Fitting a nanobody to a protein adenylyltransferase

The site on this protein adenylyltransferase poses a mixed chemical problem: oily side chains sit close to charged ones on a mostly helical surface. Oily groups benefit from being hidden from water, while charged groups are costly to bury without a partner.

The target sequence is: MRRDAALKILREHKQELEGRYGVTRLGIFGSVARDEAAEDSDVDVVVEMAPDLFGRASLKEELETILGAKVDLVRYWRRMNHYLKRRIDMEAHYV

The starting binder, a nanobody, is: QVKLEESGGGLVQAGRSLRLSCAASEHLSSLFLMGWFRQAPGKERESVAVIVISSGSTSYADSVKGRFTISRDNAKKTLYLQMNSLKPEDTAVYYCAALRTRYTRDLSWGQGTQVTVSS

Here is the predicted structure of the unmutated complex.
């Protein structure tokens, strides 16, 4: 999936996802965000939201539907894994 | 709707283990998610562990990762929480919860089971 295509889809659904899941930020990172993804690559999605494992599982399923691809969903928070946080801070494109 | 009944709570010393069970009134395949929440005195209810029923995919709160394991037995219509290396901060009422579809946030809840971890 191309970066601009993923961002367009996320932007189109942003308000609905914010209202349904309490998402306060929504973006992509990883190979899709670098525009280096293969056609069948997973989409790395980052969100800011309250810790809600049920909501996060539902959100992942909805994102996979709207993007038509497997999604690796990550919640951004202060004490998350250091290497992952650094990668997101460097690469993320937010909508 | 789905009825959930927890069991297995009790008083346990820190460092020990406990297994919680949650019996469901219907086949688990009719549900989207099941999981465990907990609520300590004076605190808000927080999610602990979740399992996606169709795929078996699991996720955990960071505070319990590596110590707790969620699992299920479809034949027995039962969800489990194995809690190892218990700490006093794990003291809470533990609730089993289920979500029938991803389209709503209407969770079904059990009555809760008390877990008390003494030092």

All structures and outcomes here are computed rather than measured, with each effect reflecting how a model rates the interface. Numbering is sequential along each chain and follows no antibody scheme.

At the start, binder L33, F37, V50 and L107 surround target F54. Binder S47 and V50 rest against target L53, and S47 also hydrogen-bonds to its backbone. Binder F32 lies against target S58 and E61, while binder R105 forms a salt bridge with target D52. Each candidate mutates the baseline, meaning the best binder so far, within its binding loops, CDR1, CDR2 and CDR3.

Does a candidate with L to Y at position 33 and A to L at position 97 bind more tightly than the baseline?

Result: No, it is predicted to bind far less tightly. Binder L33 in CDR1 sits against target F54 and A57, and A97 in CDR3 just grazes F54. Larger side chains may crowd that ring, but the candidate cannot be placed reliably, so its contacts are unknown.

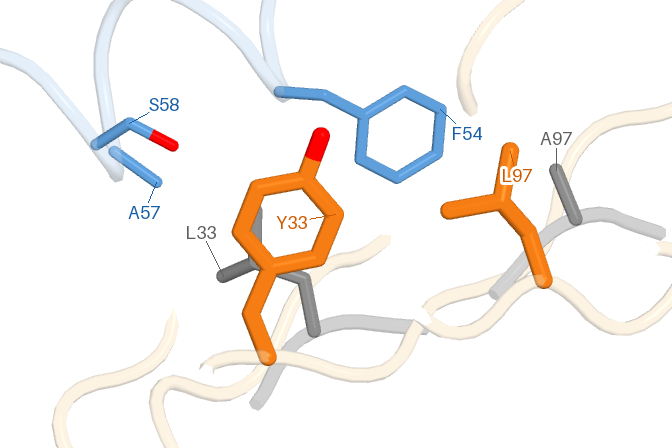
L to Y at position 33 and A to L at position 97 near target F54, A57 and S58, with old side chains gray, new ones orange and target residues blue. These views use one predicted model apiece and draw its polar contacts as dashes; the text follows the consensus of the predictions, so the two can differ.

Is a candidate with R to E at position 102 and R to P at position 105 worse at binding?

Result: Yes, far worse in the prediction, with no dependable binding arrangement. Proline cannot keep the salt bridge to target D52 and may distort CDR3. Glutamate at 102 could also be repelled by target E61, which the original arginine brushes.

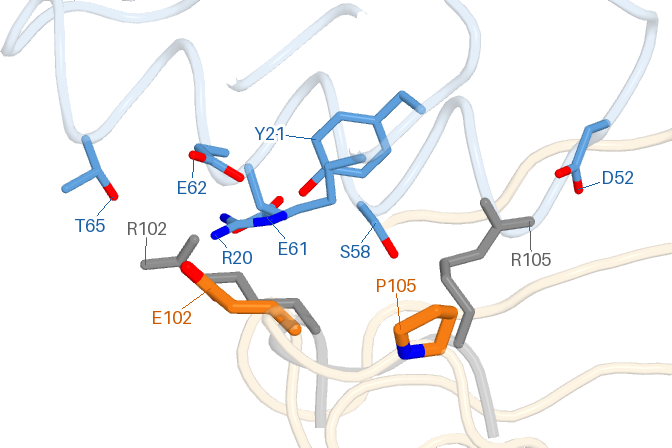
R to E at position 102 and R to P at position 105, with target Y21, D52, S58 and E61.

Is combining G to K at position 35, S to Y at position 59 and R to Y at position 105 an upgrade or a downgrade?

Result: A large predicted downgrade. Binder G35 in CDR1 and S59 in CDR2 lightly touch target F54 and L53, respectively. The new contacts are uncertain, but lysine may push charge against an oily ring, and tyrosine at 105 lacks the charge that pairs with target D52.

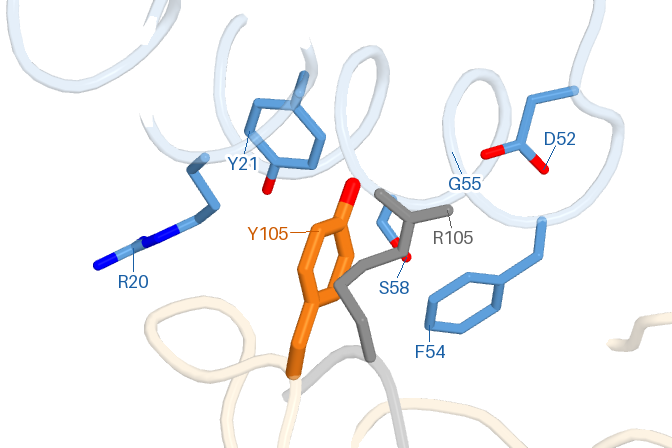
R to Y at position 105, with target R20, Y21 and D52.

Does a candidate with G to W at position 35, R to T at position 102 and R to S at position 105 retain less affinity?

Result: Yes, its computed affinity is much lower, and its placement is unresolved. Tryptophan may not fit where glycine borders target F54. CDR3 also gives up positive charges near target E61 and D52.

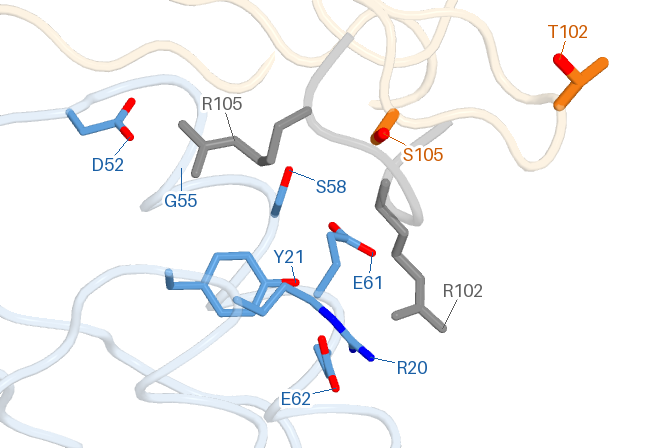
R to S at position 105 and R to T at position 102, overlaid on the baseline pose near target D52 and E61.

Does a candidate with G to K at position 35, L to E at position 99 and R to Y at position 102 bind less well?

Result: Yes, it is expected to bind far less well. Binder L99 in CDR3 leans on target F54, with G35 nearby, so both new charges probably meet a nonpolar surface. No trustworthy complex emerges to show what the tyrosine does.

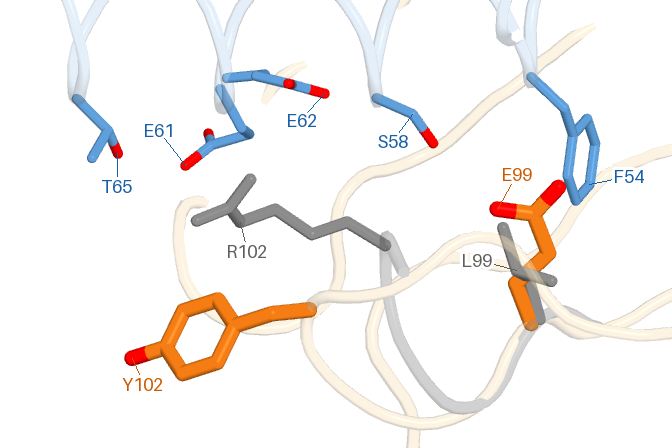
R to Y at position 102 and L to E at position 99, overlaid on the baseline pose near target F54, S58 and E61.

Would A to L at position 98 and L to E at position 107 tighten or loosen the grip?

Result: Loosen it greatly, the model predicts. In CDR3, A98 only skims target F54, while L107 presses against it. The candidate finds no clear placement, plausibly because glutamate replaces an oily contact with charge, though bulk at 98 may also matter.

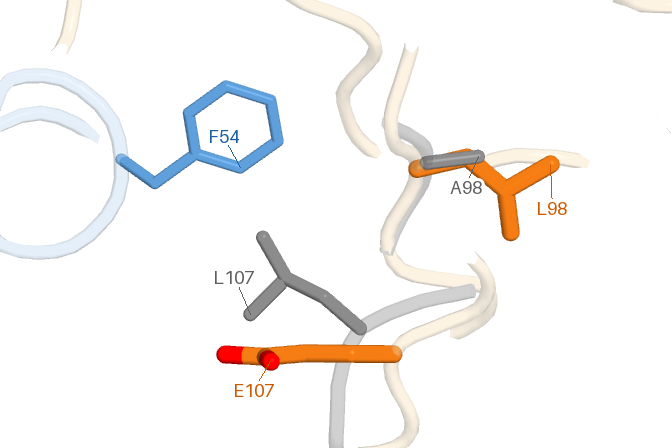
L to E at position 107 and A to L at position 98, overlaid on the baseline pose beside target F54.

Does a candidate with A to V at position 97 and R to K at position 102 bind more tightly than the baseline, still the starting design?

Result: Yes, it is predicted to bind more tightly. Valine turns a glancing touch on target F54 into close packing. Lysine forms a salt bridge with target E61, which arginine only brushed. Elsewhere, binder Y103 gains a hydrogen bond to target T65, and binder L99 eases away from F54. A better placed charge may explain the gain, but neither mutation is tested alone. Both enter the new baseline.

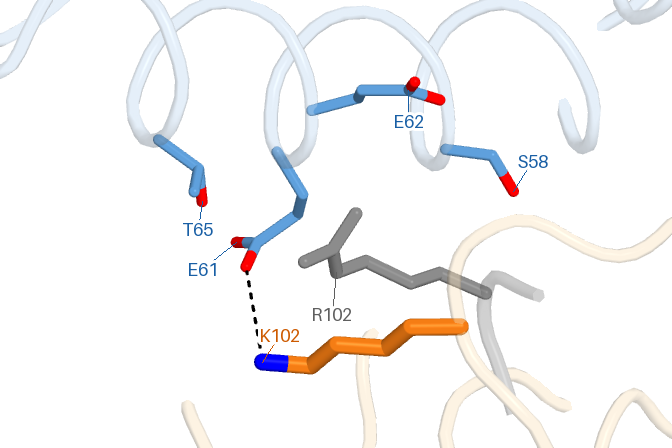
R to K at position 102, with target S58, E61, E62 and T65.

Is a candidate with F to S at position 32, L to K at position 33 and K to S at position 102 worse at binding?

Result: Yes, its modelled binding is far worse, with no reliable geometry. The serines remove the ring lying against target S58 and E61 and the charge paired with E61. Lysine at 33 probably suits target F54 and A57 less well than leucine does.

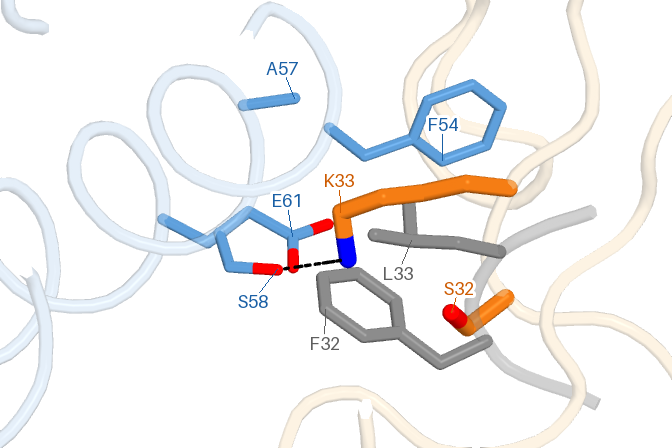
L to K at position 33 and F to S at position 32, with target F54, A57, S58 and E61.

Is pairing L to N at position 33 with V to K at position 97 an upgrade or a downgrade?

Result: A steep downgrade in predicted binding. Both baseline residues offer hydrocarbon to target F54. The new contacts cannot be established, but burying an amide and a charge there would likely cost favorable interactions with water.

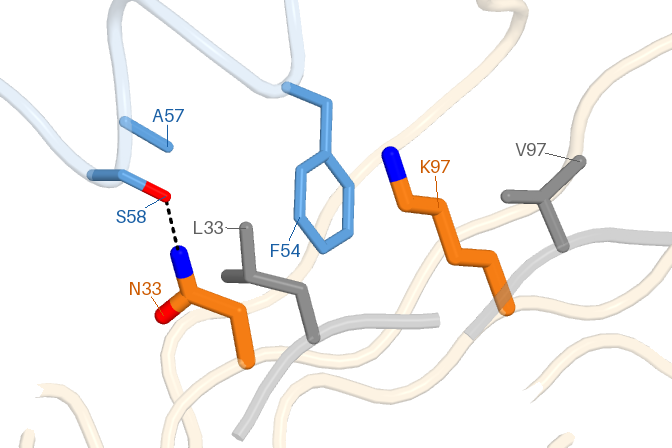
L to N at position 33 and V to K at position 97, with target F54, A57 and S58.

Does a candidate with F to I at position 32, L to F at position 33 and R to Y at position 105 retain less affinity?

Result: Yes, it is computed to retain far less, and no convincing complex forms. In this baseline, binder R105 lies along target R20 and Y21 besides pairing with D52, a salt bridge tyrosine cannot make. The CDR1 mutations stay oily but may have the wrong shapes for the target helix.

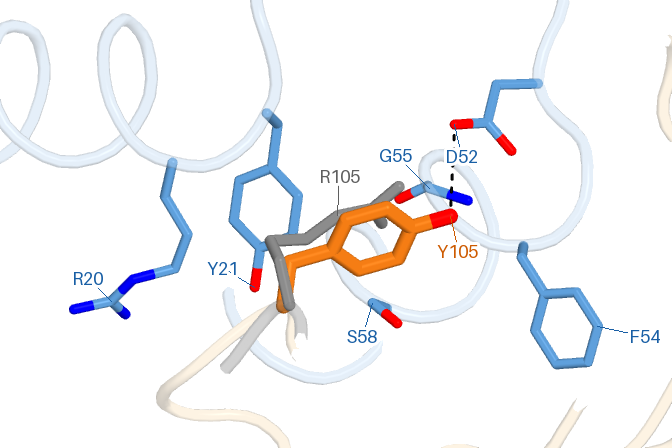
R to Y at position 105, near target R20, Y21, D52 and F54.

Does a candidate with M to V at position 34, V to A at position 97 and Y to F at position 103 bind less well?

Result: No, it is predicted to bind better. Losing the hydroxyl at 103 in CDR3 removes the hydrogen bond to target T65, but the packing spreads from target E62 to E61 and T65 as well. The backbone hydrogen bond to target R20 survives. The restored A97 still nestles against target F54, while position 34 in CDR1 remains marginal to it. The ring may sit better without its hydroxyl, although its contribution is not isolated. All three mutations carry forward.

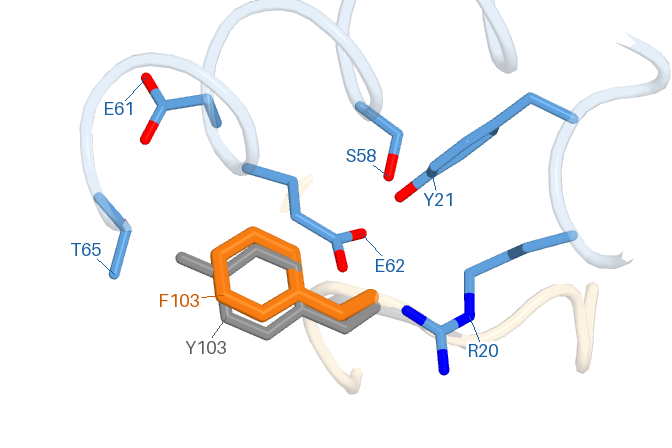
Y to F at position 103, with target R20, E61, E62 and T65.

Would F to L at position 32 and F to I at position 103 tighten or loosen the grip?

Result: Loosen it sharply, by prediction. Neither replacement keeps a consistent target contact, and the salt bridges from binder K102 and R105 disappear. Binder L33, V50 and V52 gain contacts with target S58, A57 and E61, respectively, without making up the loss. Flat rings seem to cover this helix better than smaller branched side chains.

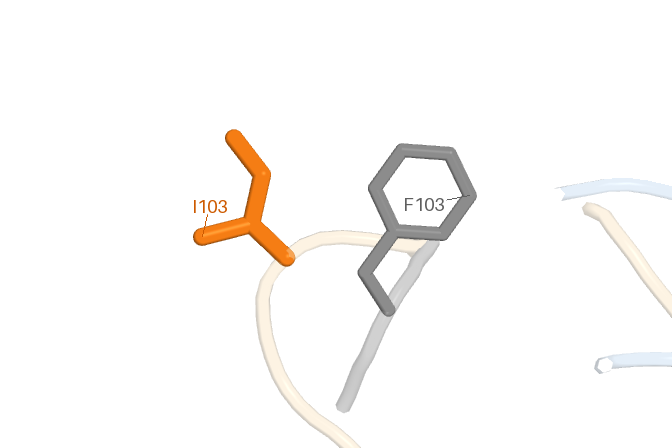
F to I at position 103, with the old binder overlaid on the new pose and no target residue close enough to draw.

Does a candidate with V to F at position 34 and S to F at position 59 bind more tightly?

Result: No, it is modelled as binding less tightly. Binder F59 gains packing against target A57, but F34 hardly reaches target F54, and binder R105 loses its packing against target R20. The added bulk may shift the loops, though the contacts do not settle the cause.

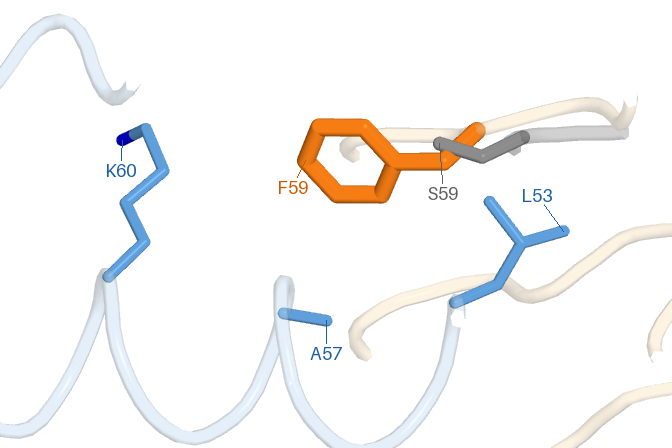
S to F at position 59, with target L53, A57 and K60.

Is a candidate with V to S at position 52, S to T at position 57 and K to P at position 102 worse at binding?

Result: Yes, predicted binding is worse. Binder S52 and S54 in CDR2 gain hydrogen bonds to target E61, but proline loses the salt bridge to it, and binder R105 slips off target Y21. Binder position 57 makes no lasting contact either way. Neutral hydroxyls may be a poor substitute for a charged partner.

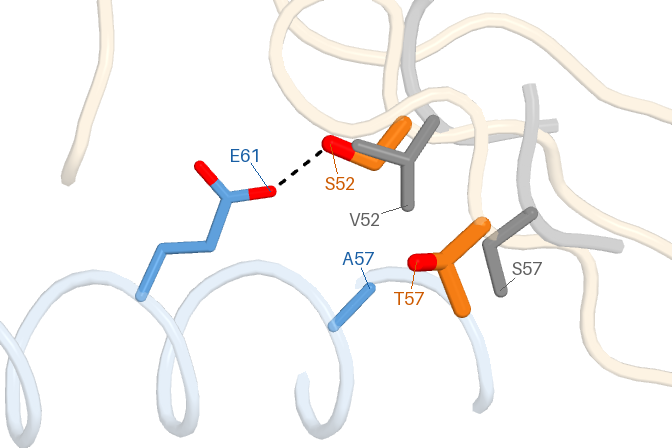
V to S at position 52 and S to T at position 57, with target A57 and E61.

Is G to K at position 35 together with R to K at position 105 an upgrade or a downgrade?

Result: A major computed downgrade, leaving the binding geometry uncertain. Lysine at 105 keeps the charge but lacks arginine's broad, flat tip, which may matter near target R20, Y21 and D52. Lysine at 35 could instead account for the loss by crowding target F54.

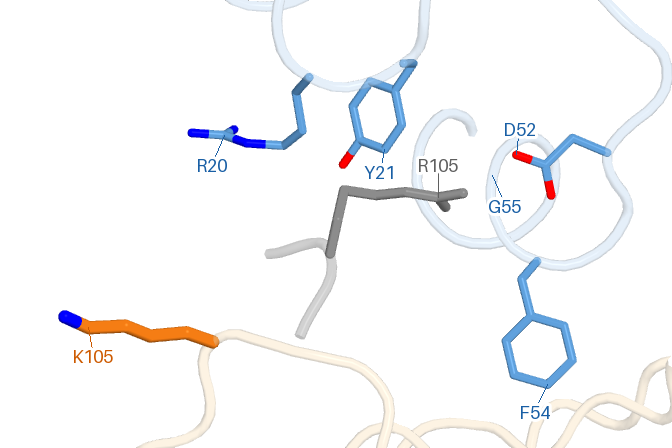
R to K at position 105, overlaid on the baseline pose near target R20, Y21 and D52.

Does a candidate with F to Y at position 32, L to F at position 33 and F to I at position 103 retain less affinity?

Result: Yes, its expected affinity is far lower, and its contacts cannot be assigned. CDR1 gains a hydroxyl near target S58 and E61 and bulk near F54, while CDR3 loses the ring covering target E61, E62 and T65. Any of these could spoil the fit.

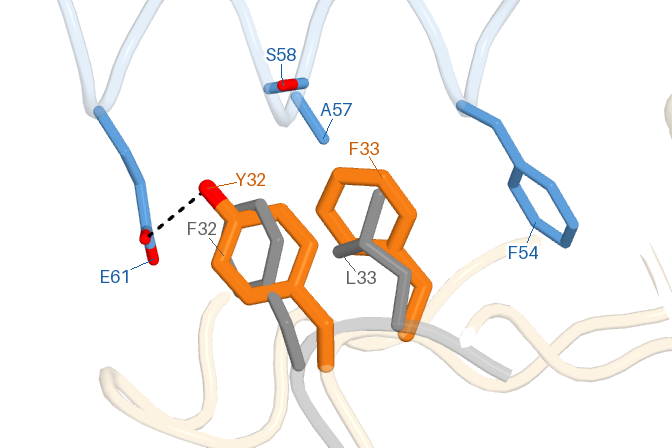
L to F at position 33 and F to Y at position 32, with target F54, A57, S58 and E61.

Does a candidate with F to L at position 32, L to F at position 99 and L to I at position 107 bind less well?

Result: Yes, far less well in the prediction, which gives no secure placement. Position 32 loses its ring, position 99 grows beside target F54 and S58, and position 107 changes its branching against F54. All stay hydrophobic, suggesting that shape matters as well as oiliness.

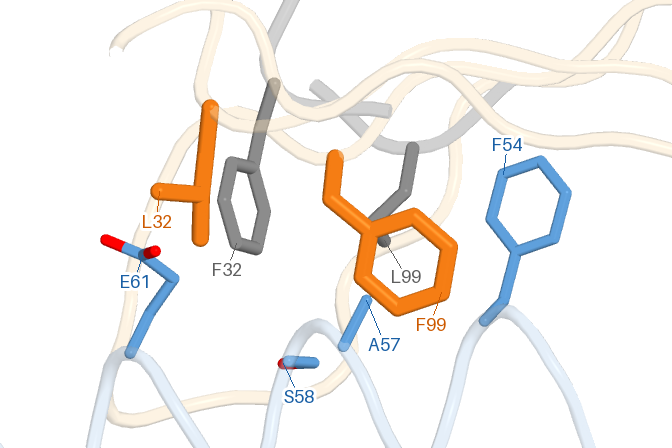
F to L at position 32 and L to F at position 99, with target F54, A57, S58 and E61.

The best design overall carries M to V at position 34, R to K at position 102 and Y to F at position 103. It is predicted to bind far better than the start, with moderate confidence in its modelled interface.

Its sequence is: QVKLEESGGGLVQAGRSLRLSCAASEHLSSLFLVGWFRQAPGKERESVAVIVISSGSTSYADSVKGRFTISRDNAKKTLYLQMNSLKPEDTAVYYCAALRTKFTRDLSWGQGTQVTVSS

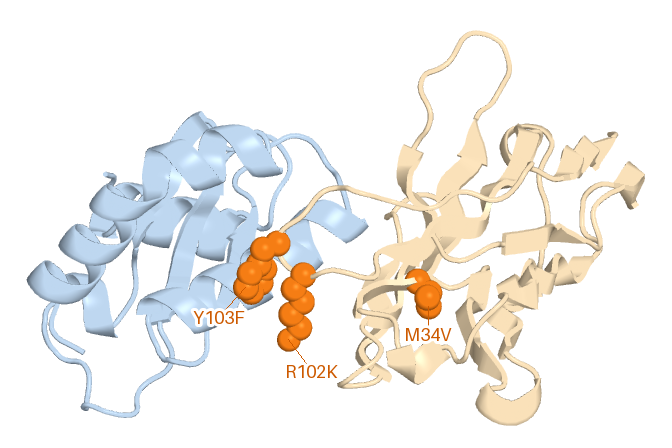
The whole final complex, with the target pale blue, the binder pale orange and side chains that differ from the start as orange spheres.

The predictions favor a snug, nonpolar pocket around target F54, built from binder L33, F37, V50, A97 and L107, with binder S47 hydrogen-bonding to the backbone of target L53. Along the helix they favor phenylalanine at binder positions 32 and 103, covering target S58, E61, E62 and T65. They also favor positive partners for the target's acids: binder K102 for E61, and binder R105 for D52, where arginine also rests against target R20 and Y21.

Because the mutations come in groups, the cautions are inferences. The predictions argue against bringing charge or much extra bulk near target F54, enlarging binder G35, trading the rings at 32 and 103 for smaller side chains, or giving up either salt bridge.